Side-chain changes in a nanobody designed against a clostridial DUF7716 protein

The target was a DUF7716 domain-containing protein from Clostridium.

Target sequence: MLTKNKEYKFYQIINELRNIYLQDGSKKLYQDNNWCVYSQLDNVELKSNCYIDEYPEIDDTSFEEKSPSFIEERELQLIFRDELLQDVIVSTLSRKENASNEELLESIHYYDDNDTFLEL

Starting nanobody, numbered sequentially along its chain: QVQLQESGGGLVQAGGSLRLSCAASGSRIRHHSAGWYRQAPGKQRELVAAISFIGITNYANSVKGRFTISRDNAANTVYLQMNSLKPEDTAVYYCNVKRVGGLPGGNDYWGQGTQVTVSS

Nothing here was measured in a laboratory, and all structures and binding outcomes are computational predictions.

1. The first candidate changed Asn58 to Phe in the binder's CDR2, and it performed about as well in silico as the starting design. Asparagine had rested against the target's Phe63, and phenylalanine did the same. The ring found no new partner, and the starting design remained the running best.

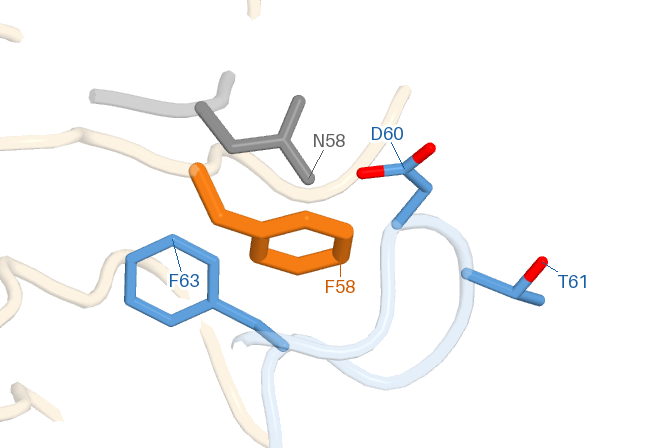
Asn58 to Phe near target Asp60, Thr61 and Phe63, with the old side chain in gray, the new one in orange and target residues in blue. In every panel, a dashed line is a polar contact in that particular model; a bond that most other predictions lack is treated as absent in the text.

2. Ser52 to Val and Asn58 to Tyr in CDR2, with Gly102 to Ala in CDR3, left predicted binding about level. Val52 sat more snugly against the target's Ile58 and Glu65, while Tyr58 added target Ile58 to its Phe63 contact. However, Ala102 lacked glycine's backbone hydrogen bond to target Leu76, and the binder's Arg30 lost its salt bridge to target Asp112. Gains and losses may have cancelled, and none of these substitutions was kept.

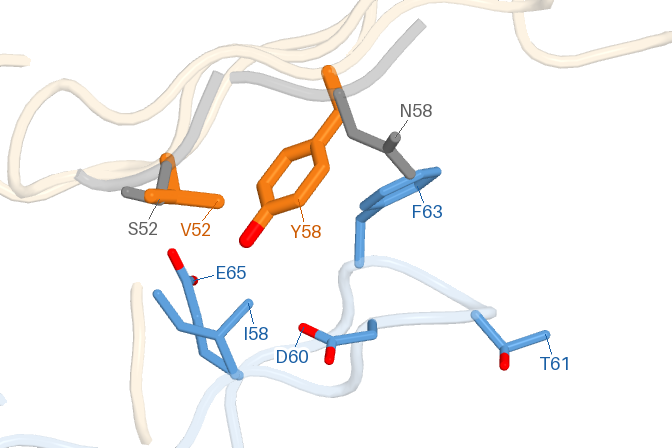
Asn58 to Tyr and Ser52 to Val, with target Ile58, Asp60, Thr61, Phe63 and Glu65.

3. With Arg30 to Phe in CDR1, the candidate underperformed in silico. Arginine had leaned on the target's Leu84 and formed salt bridges with Asp112 and Asp115. The variant could not be placed reliably on the target, so its contacts were unknown, but an uncharged ring cannot supply those salt bridges. Arg30 stayed.

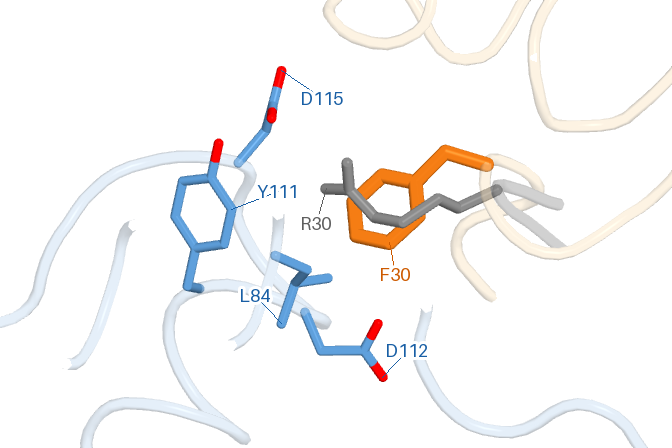
Arg30 to Phe, with target Leu84, Tyr111, Asp112 and Asp115.

4. Arg28 to Trp, also in CDR1, was expected to give a weaker binder. Arginine had lain against the target's Asp113, in the same acidic stretch. Again the modelled binding position was uncertain, so the loss of positive charge was only a plausible explanation. Arg28 was retained.

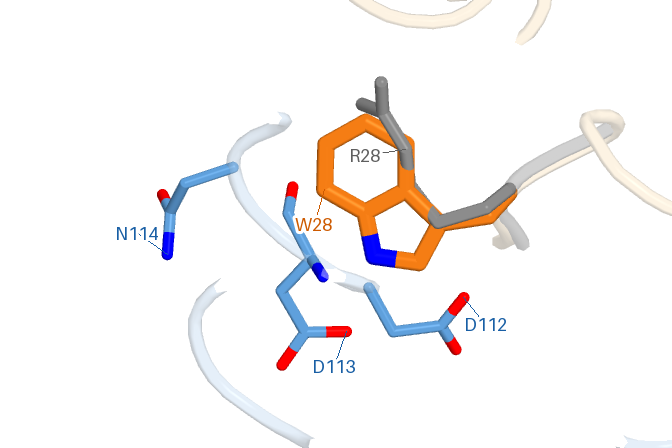
Arg28 to Trp, laid onto the earlier design's pose, with target Asp112, Asp113 and Asn114.

5. Phe53 to Trp in CDR2 made no appreciable difference in silico. Phenylalanine had nestled among the target's Tyr55, Pro56, Glu65, Leu78 and Arg81. Tryptophan traded the packing against Glu65 for Cys36 and kept the backbone hydrogen bond to Glu65, while the binder's His31 lost its hydrogen bond to target Asp112. The site apparently accepted either ring, and phenylalanine stayed.

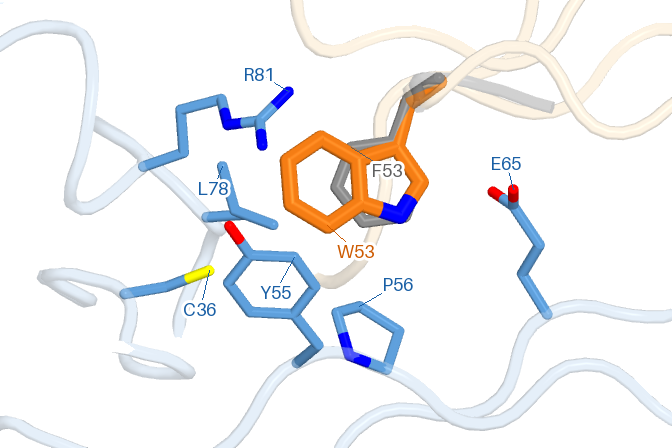
Phe53 to Trp, with target Cys36, Tyr55, Pro56, Glu65, Leu78 and Arg81.

6. Asn58 to Lys outperformed the starting design in silico. Lysine preserved the contact with the target's Phe63 and added a salt bridge to Asp60 in the neighboring loop. Its hydrocarbon stem can lie along a ring while its charged tip reaches an acid, which probably explained why it helped where phenylalanine had not. This candidate became the running best.

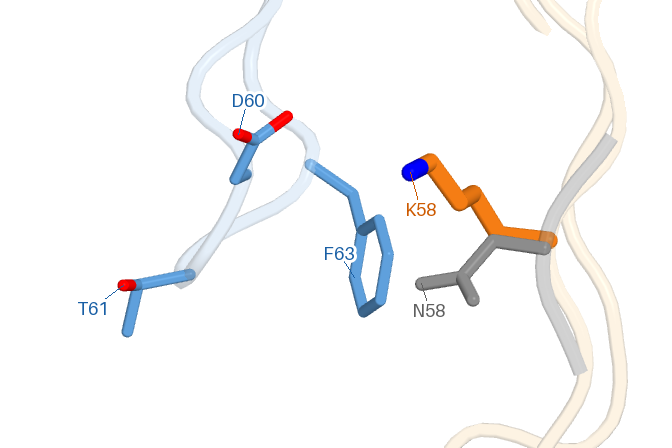
Asn58 to Lys, with target Asp60, Thr61 and Phe63.

7. The next candidate combined Ile56 to Lys in CDR2 with Leu103 to Pro in CDR3, and it was expected to be a stronger binder. Isoleucine had touched the target's Ile58, whereas Lys56 lay against Phe63 and paired with Asp60. Pro103 only grazed target Glu75, but the binder's Pro104 took over that contact, and its Ser33 gained a hydrogen bond to target Glu65. The new salt bridge was an attractive explanation, although neither substitution was tested alone. Both were carried forward.

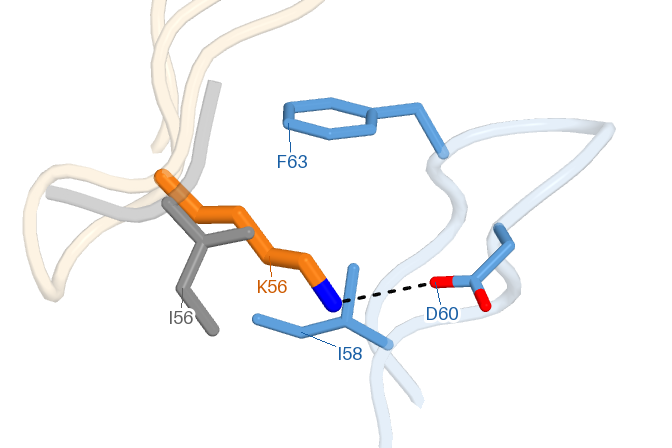
Ile56 to Lys, with target Ile58, Asp60 and Phe63.

8. Gly102 to Ala, now on its own, underperformed the running best by a wide margin in silico. Glycine's backbone hydrogen bond to the target's Leu76 gave way to a glancing contact with Gln77, and the binder's Lys56 lost its salt bridge to target Asp60. Glycine permits backbone shapes that other residues resist, so this loop may have needed it to meet Leu76. That bond had also vanished in candidate 2, where the other substitutions perhaps masked the cost. Gly102 stayed.

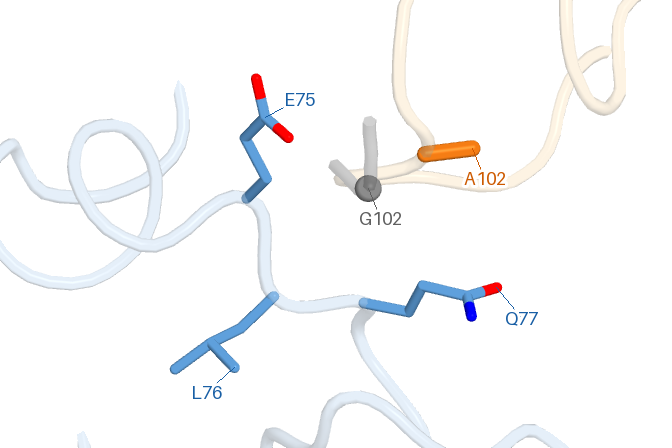
Gly102 to Ala, with target Glu75, Leu76 and Gln77.

9. A stronger binder was expected from Thr57 to Leu in CDR2. Both side chains merely brushed the target's Phe63. Elsewhere, the binder's Val100 gained contact with target Glu65, while its Phe53 lost the backbone hydrogen bond to Glu65 and the contact with target Arg81. These shifts did not explain the gain, but Leu57 joined the running best.

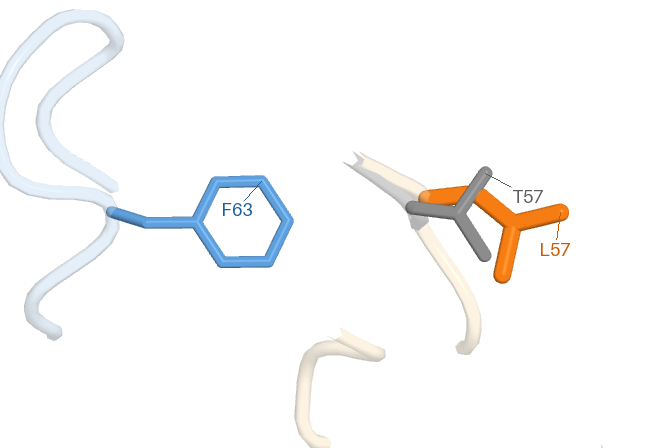
Thr57 to Leu, with target Phe63.

10. Gly26 to His and Ser33 to Asn, both in CDR1, were expected to make a much weaker binder. Position 26 had no lasting contact with the target either way, and Asn33 hydrogen-bonded to target Glu65 as serine had. Farther off, the binder's Ile54 lost contact with target Ile58, and its Lys98 lost a salt bridge to target Glu64. The local contacts did not account for so large a drop, and neither substitution could be singled out. Both were dropped.

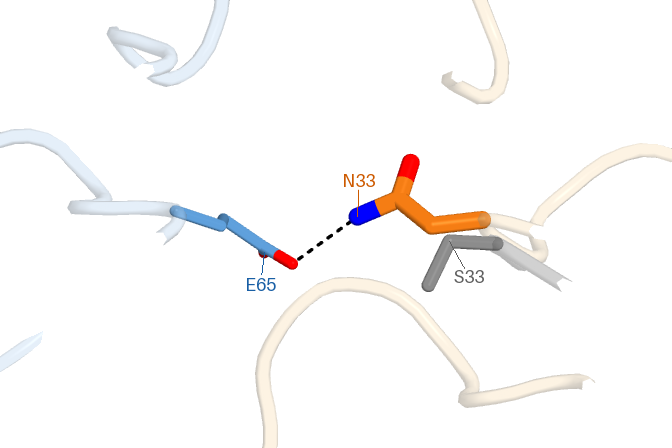
Ser33 to Asn, with target Glu65.

11. Arg30 to Ile fell far behind the running best in silico. By this stage arginine hydrogen-bonded to the backbone of the target's Tyr111 and Asp112, besides forming salt bridges with Asp112 and Asp115. Isoleucine made only faint contact with Asp112. Together with the phenylalanine result, this suggested that the site needed arginine's charge and hydrogen bond donors, so Arg30 remained.

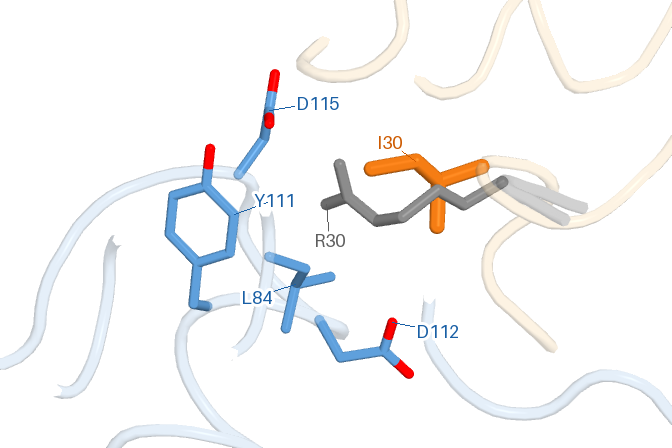
Arg30 to Ile, with target Leu84, Tyr111, Asp112 and Asp115.

12. Changing Lys58 to Tyr produced a candidate that underperformed in silico. In the running best, lysine touched the target's Phe63 and hydrogen-bonded to the backbone of Thr61. Tyrosine kept only the Phe63 contact. As with phenylalanine earlier, a ring seemed a poor match for what lysine's amino group offered this acidic loop, and Lys58 stayed.

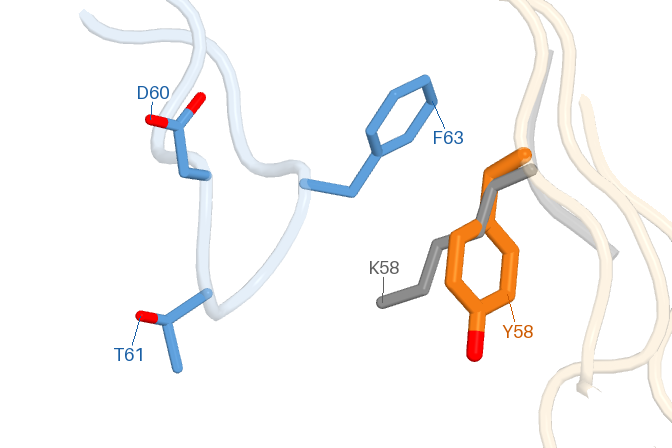
Lys58 to Tyr, with target Asp60, Thr61 and Phe63.

13. Gly55 to Asp in CDR2 left the predicted binding essentially unchanged. Neither residue engaged the target consistently, which probably explained why an acid was tolerated here. The binder's Lys98 lost its salt bridge to target Glu64 without evident cost, and the running best stood.

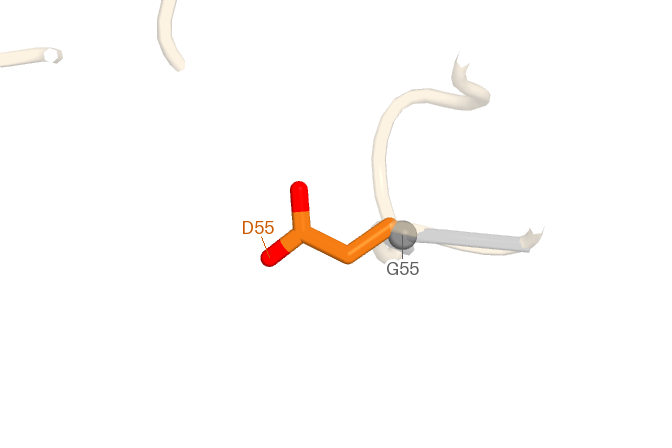
Gly55 to Asp, with no target residue close enough to be drawn.

14. Ser33 to Gly in CDR1, paired with Gly102 to Ile in CDR3, underperformed severely in silico. Gly33 still hydrogen-bonded to the target's Glu65, now through its own backbone. Ile102 lost the backbone bond to target Leu76 and scarcely reached Glu75, while the binder's Arg99 lost its salt bridge to target Asp42. The alanine result made position 102 the likelier cause, though this pair could not establish that. Neither substitution was kept.

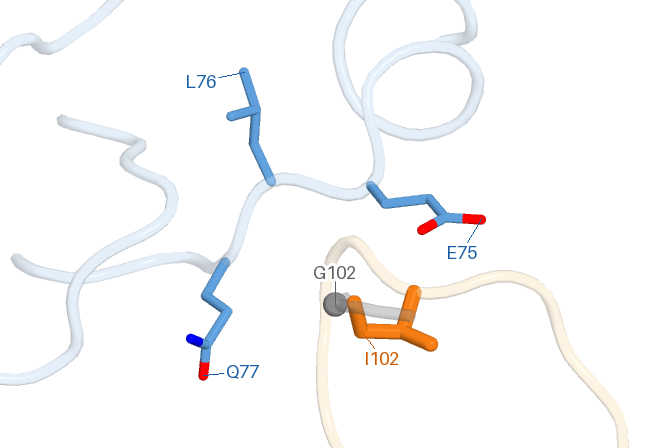
Gly102 to Ile, with target Glu75, Leu76 and Gln77.

15. Gly55 to Asp returned alongside Lys98 to His and Arg99 to Pro in CDR3, and the candidate outperformed the running best in silico. Asp55 again stayed clear of the target. His98 exchanged lysine's salt bridge to target Glu64 for packing and a hydrogen bond with Glu65. Pro99 still lay against target Gln77 but gave up arginine's hydrogen bond to it and the salt bridge to Asp42. Since Asp55 alone had been neutral, the gain probably involved the CDR3 pair, perhaps through a closer fit or a stiffer loop, but their effects were not separated. All three were carried forward.

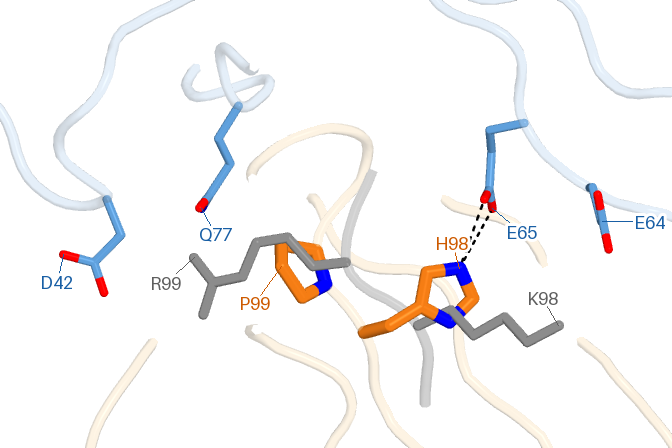
Arg99 to Pro and Lys98 to His, with target Asp42, Glu64, Glu65 and Gln77.

16. Ile54 to Phe in CDR2 was expected to yield a weaker binder. Isoleucine had fitted against the target's Tyr55, Ile58 and Arg81. Phenylalanine retained only Arg81, and the binder's neighboring Phe53 also lost touch with target Tyr55. A compact, branched side chain seemed to suit this spot better than a broad ring, so Ile54 stayed.

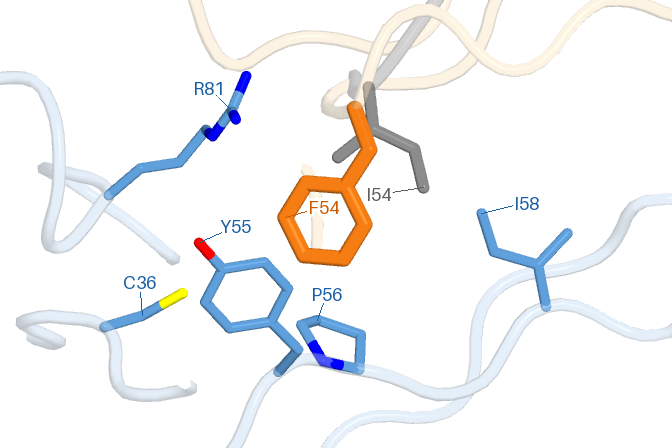
Ile54 to Phe, with target Cys36, Tyr55, Pro56, Ile58 and Arg81.

17. A much weaker binder was expected from Arg28 to Tyr. Arginine now held the target's Asp113 through packing, a salt bridge and a hydrogen bond to its backbone. Tyrosine offered only a hydrogen bond to that residue. As with tryptophan, the missing charge was a likely cause, and Arg28 was kept.

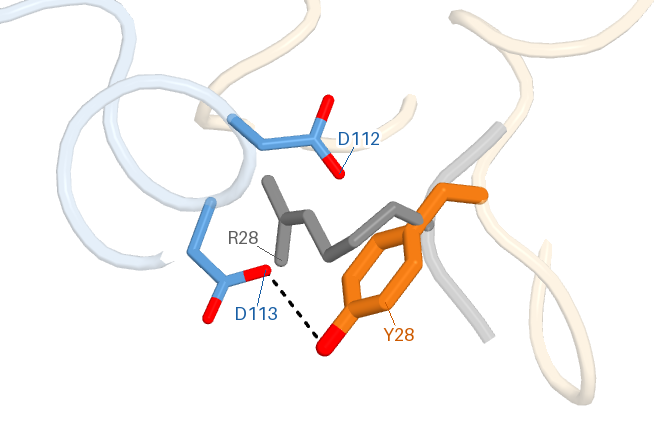
Arg28 to Tyr, with target Asp112 and Asp113.

18. Pro103 to Ser in CDR3 performed on a par with the running best in silico. Serine hydrogen-bonded to the target's Glu75, which proline had only skimmed. Such a bond may gain little if it must compete with water, and Pro103 remained.

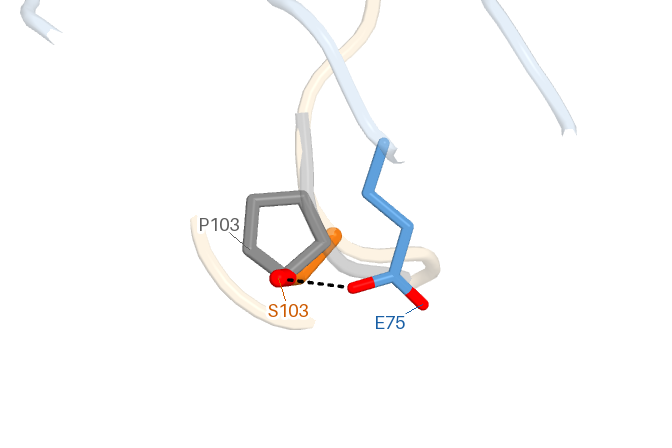
Pro103 to Ser, with target Glu75.

19. With Ser33 to Pro in CDR1, predicted binding held about steady. Proline rested against the target's Glu65 in place of serine's hydrogen bond. The binder's His31 gained contact with target Arg81 but lost its packing against Ile79 and its hydrogen bond to Asp112. Serine's bond therefore seemed dispensable, but proline offered no advantage and was not adopted.

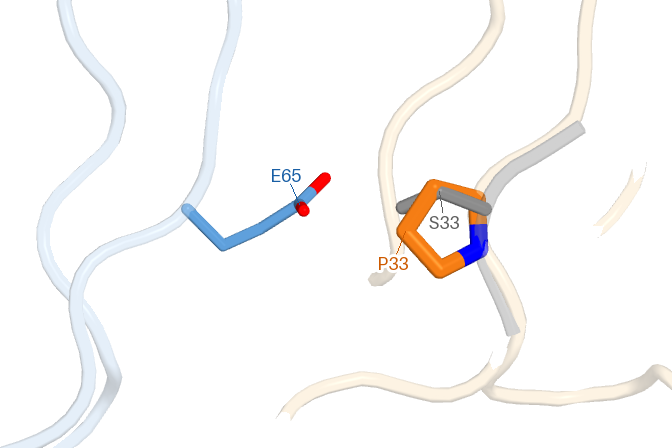
Ser33 to Pro, with target Glu65.

Candidate 15 was the overall best. It far outperformed the starting design in silico, with a confidently predicted interface, and it carried Asp55, Lys56, Leu57, Lys58, His98, Pro99 and Pro103.

Final sequence: QVQLQESGGGLVQAGGSLRLSCAASGSRIRHHSAGWYRQAPGKQRELVAAISFIDKLKYANSVKGRFTISRDNAANTVYLQMNSLKPEDTAVYYCNVHPVGGPPGGNDYWGQGTQVTVSS

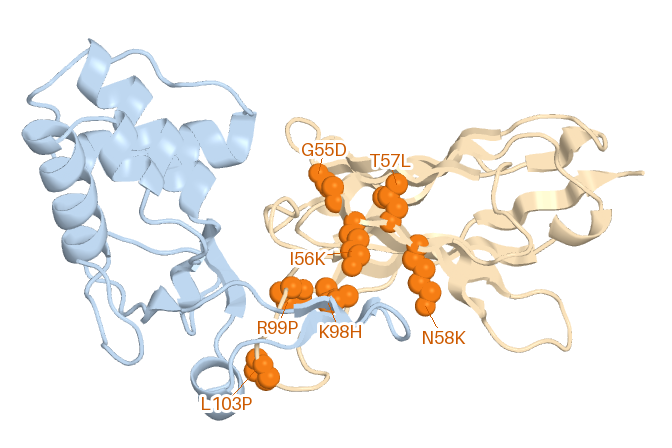
The whole final complex, with the target in pale blue, the binder in pale orange and the side chains that differ from the start as orange spheres.

For this target, the predictions favored positive charge at two acidic sites. The binder's Arg28 and Arg30 engaged the target's Asp112, Asp113 and Asp115, supported by binder His31, and the aromatic or aliphatic replacements tried for those arginines all fared worse. The binder's Lys56 and Lys58 lay against target Phe63 and reached the loop bearing Asp60 and Thr61, where lysine at position 58 was preferable to a ring.

Between those sites, the predictions favored an aromatic residue at binder position 53 and a compact isoleucine at 54, against the patch formed by target Tyr55, Pro56, Ile58 and Leu78. In CDR3, the binder's Val100 and Gly102 paired backbone to backbone with target Leu78 and Leu76, and adding a side chain at 102 was a change to avoid. Binder positions 55 and 103 were more forgiving. Positive charge was not needed everywhere, since the best design gave up salt bridges at binder positions 98 and 99 and carried histidine and proline there, fitted against target Glu65 and Gln77.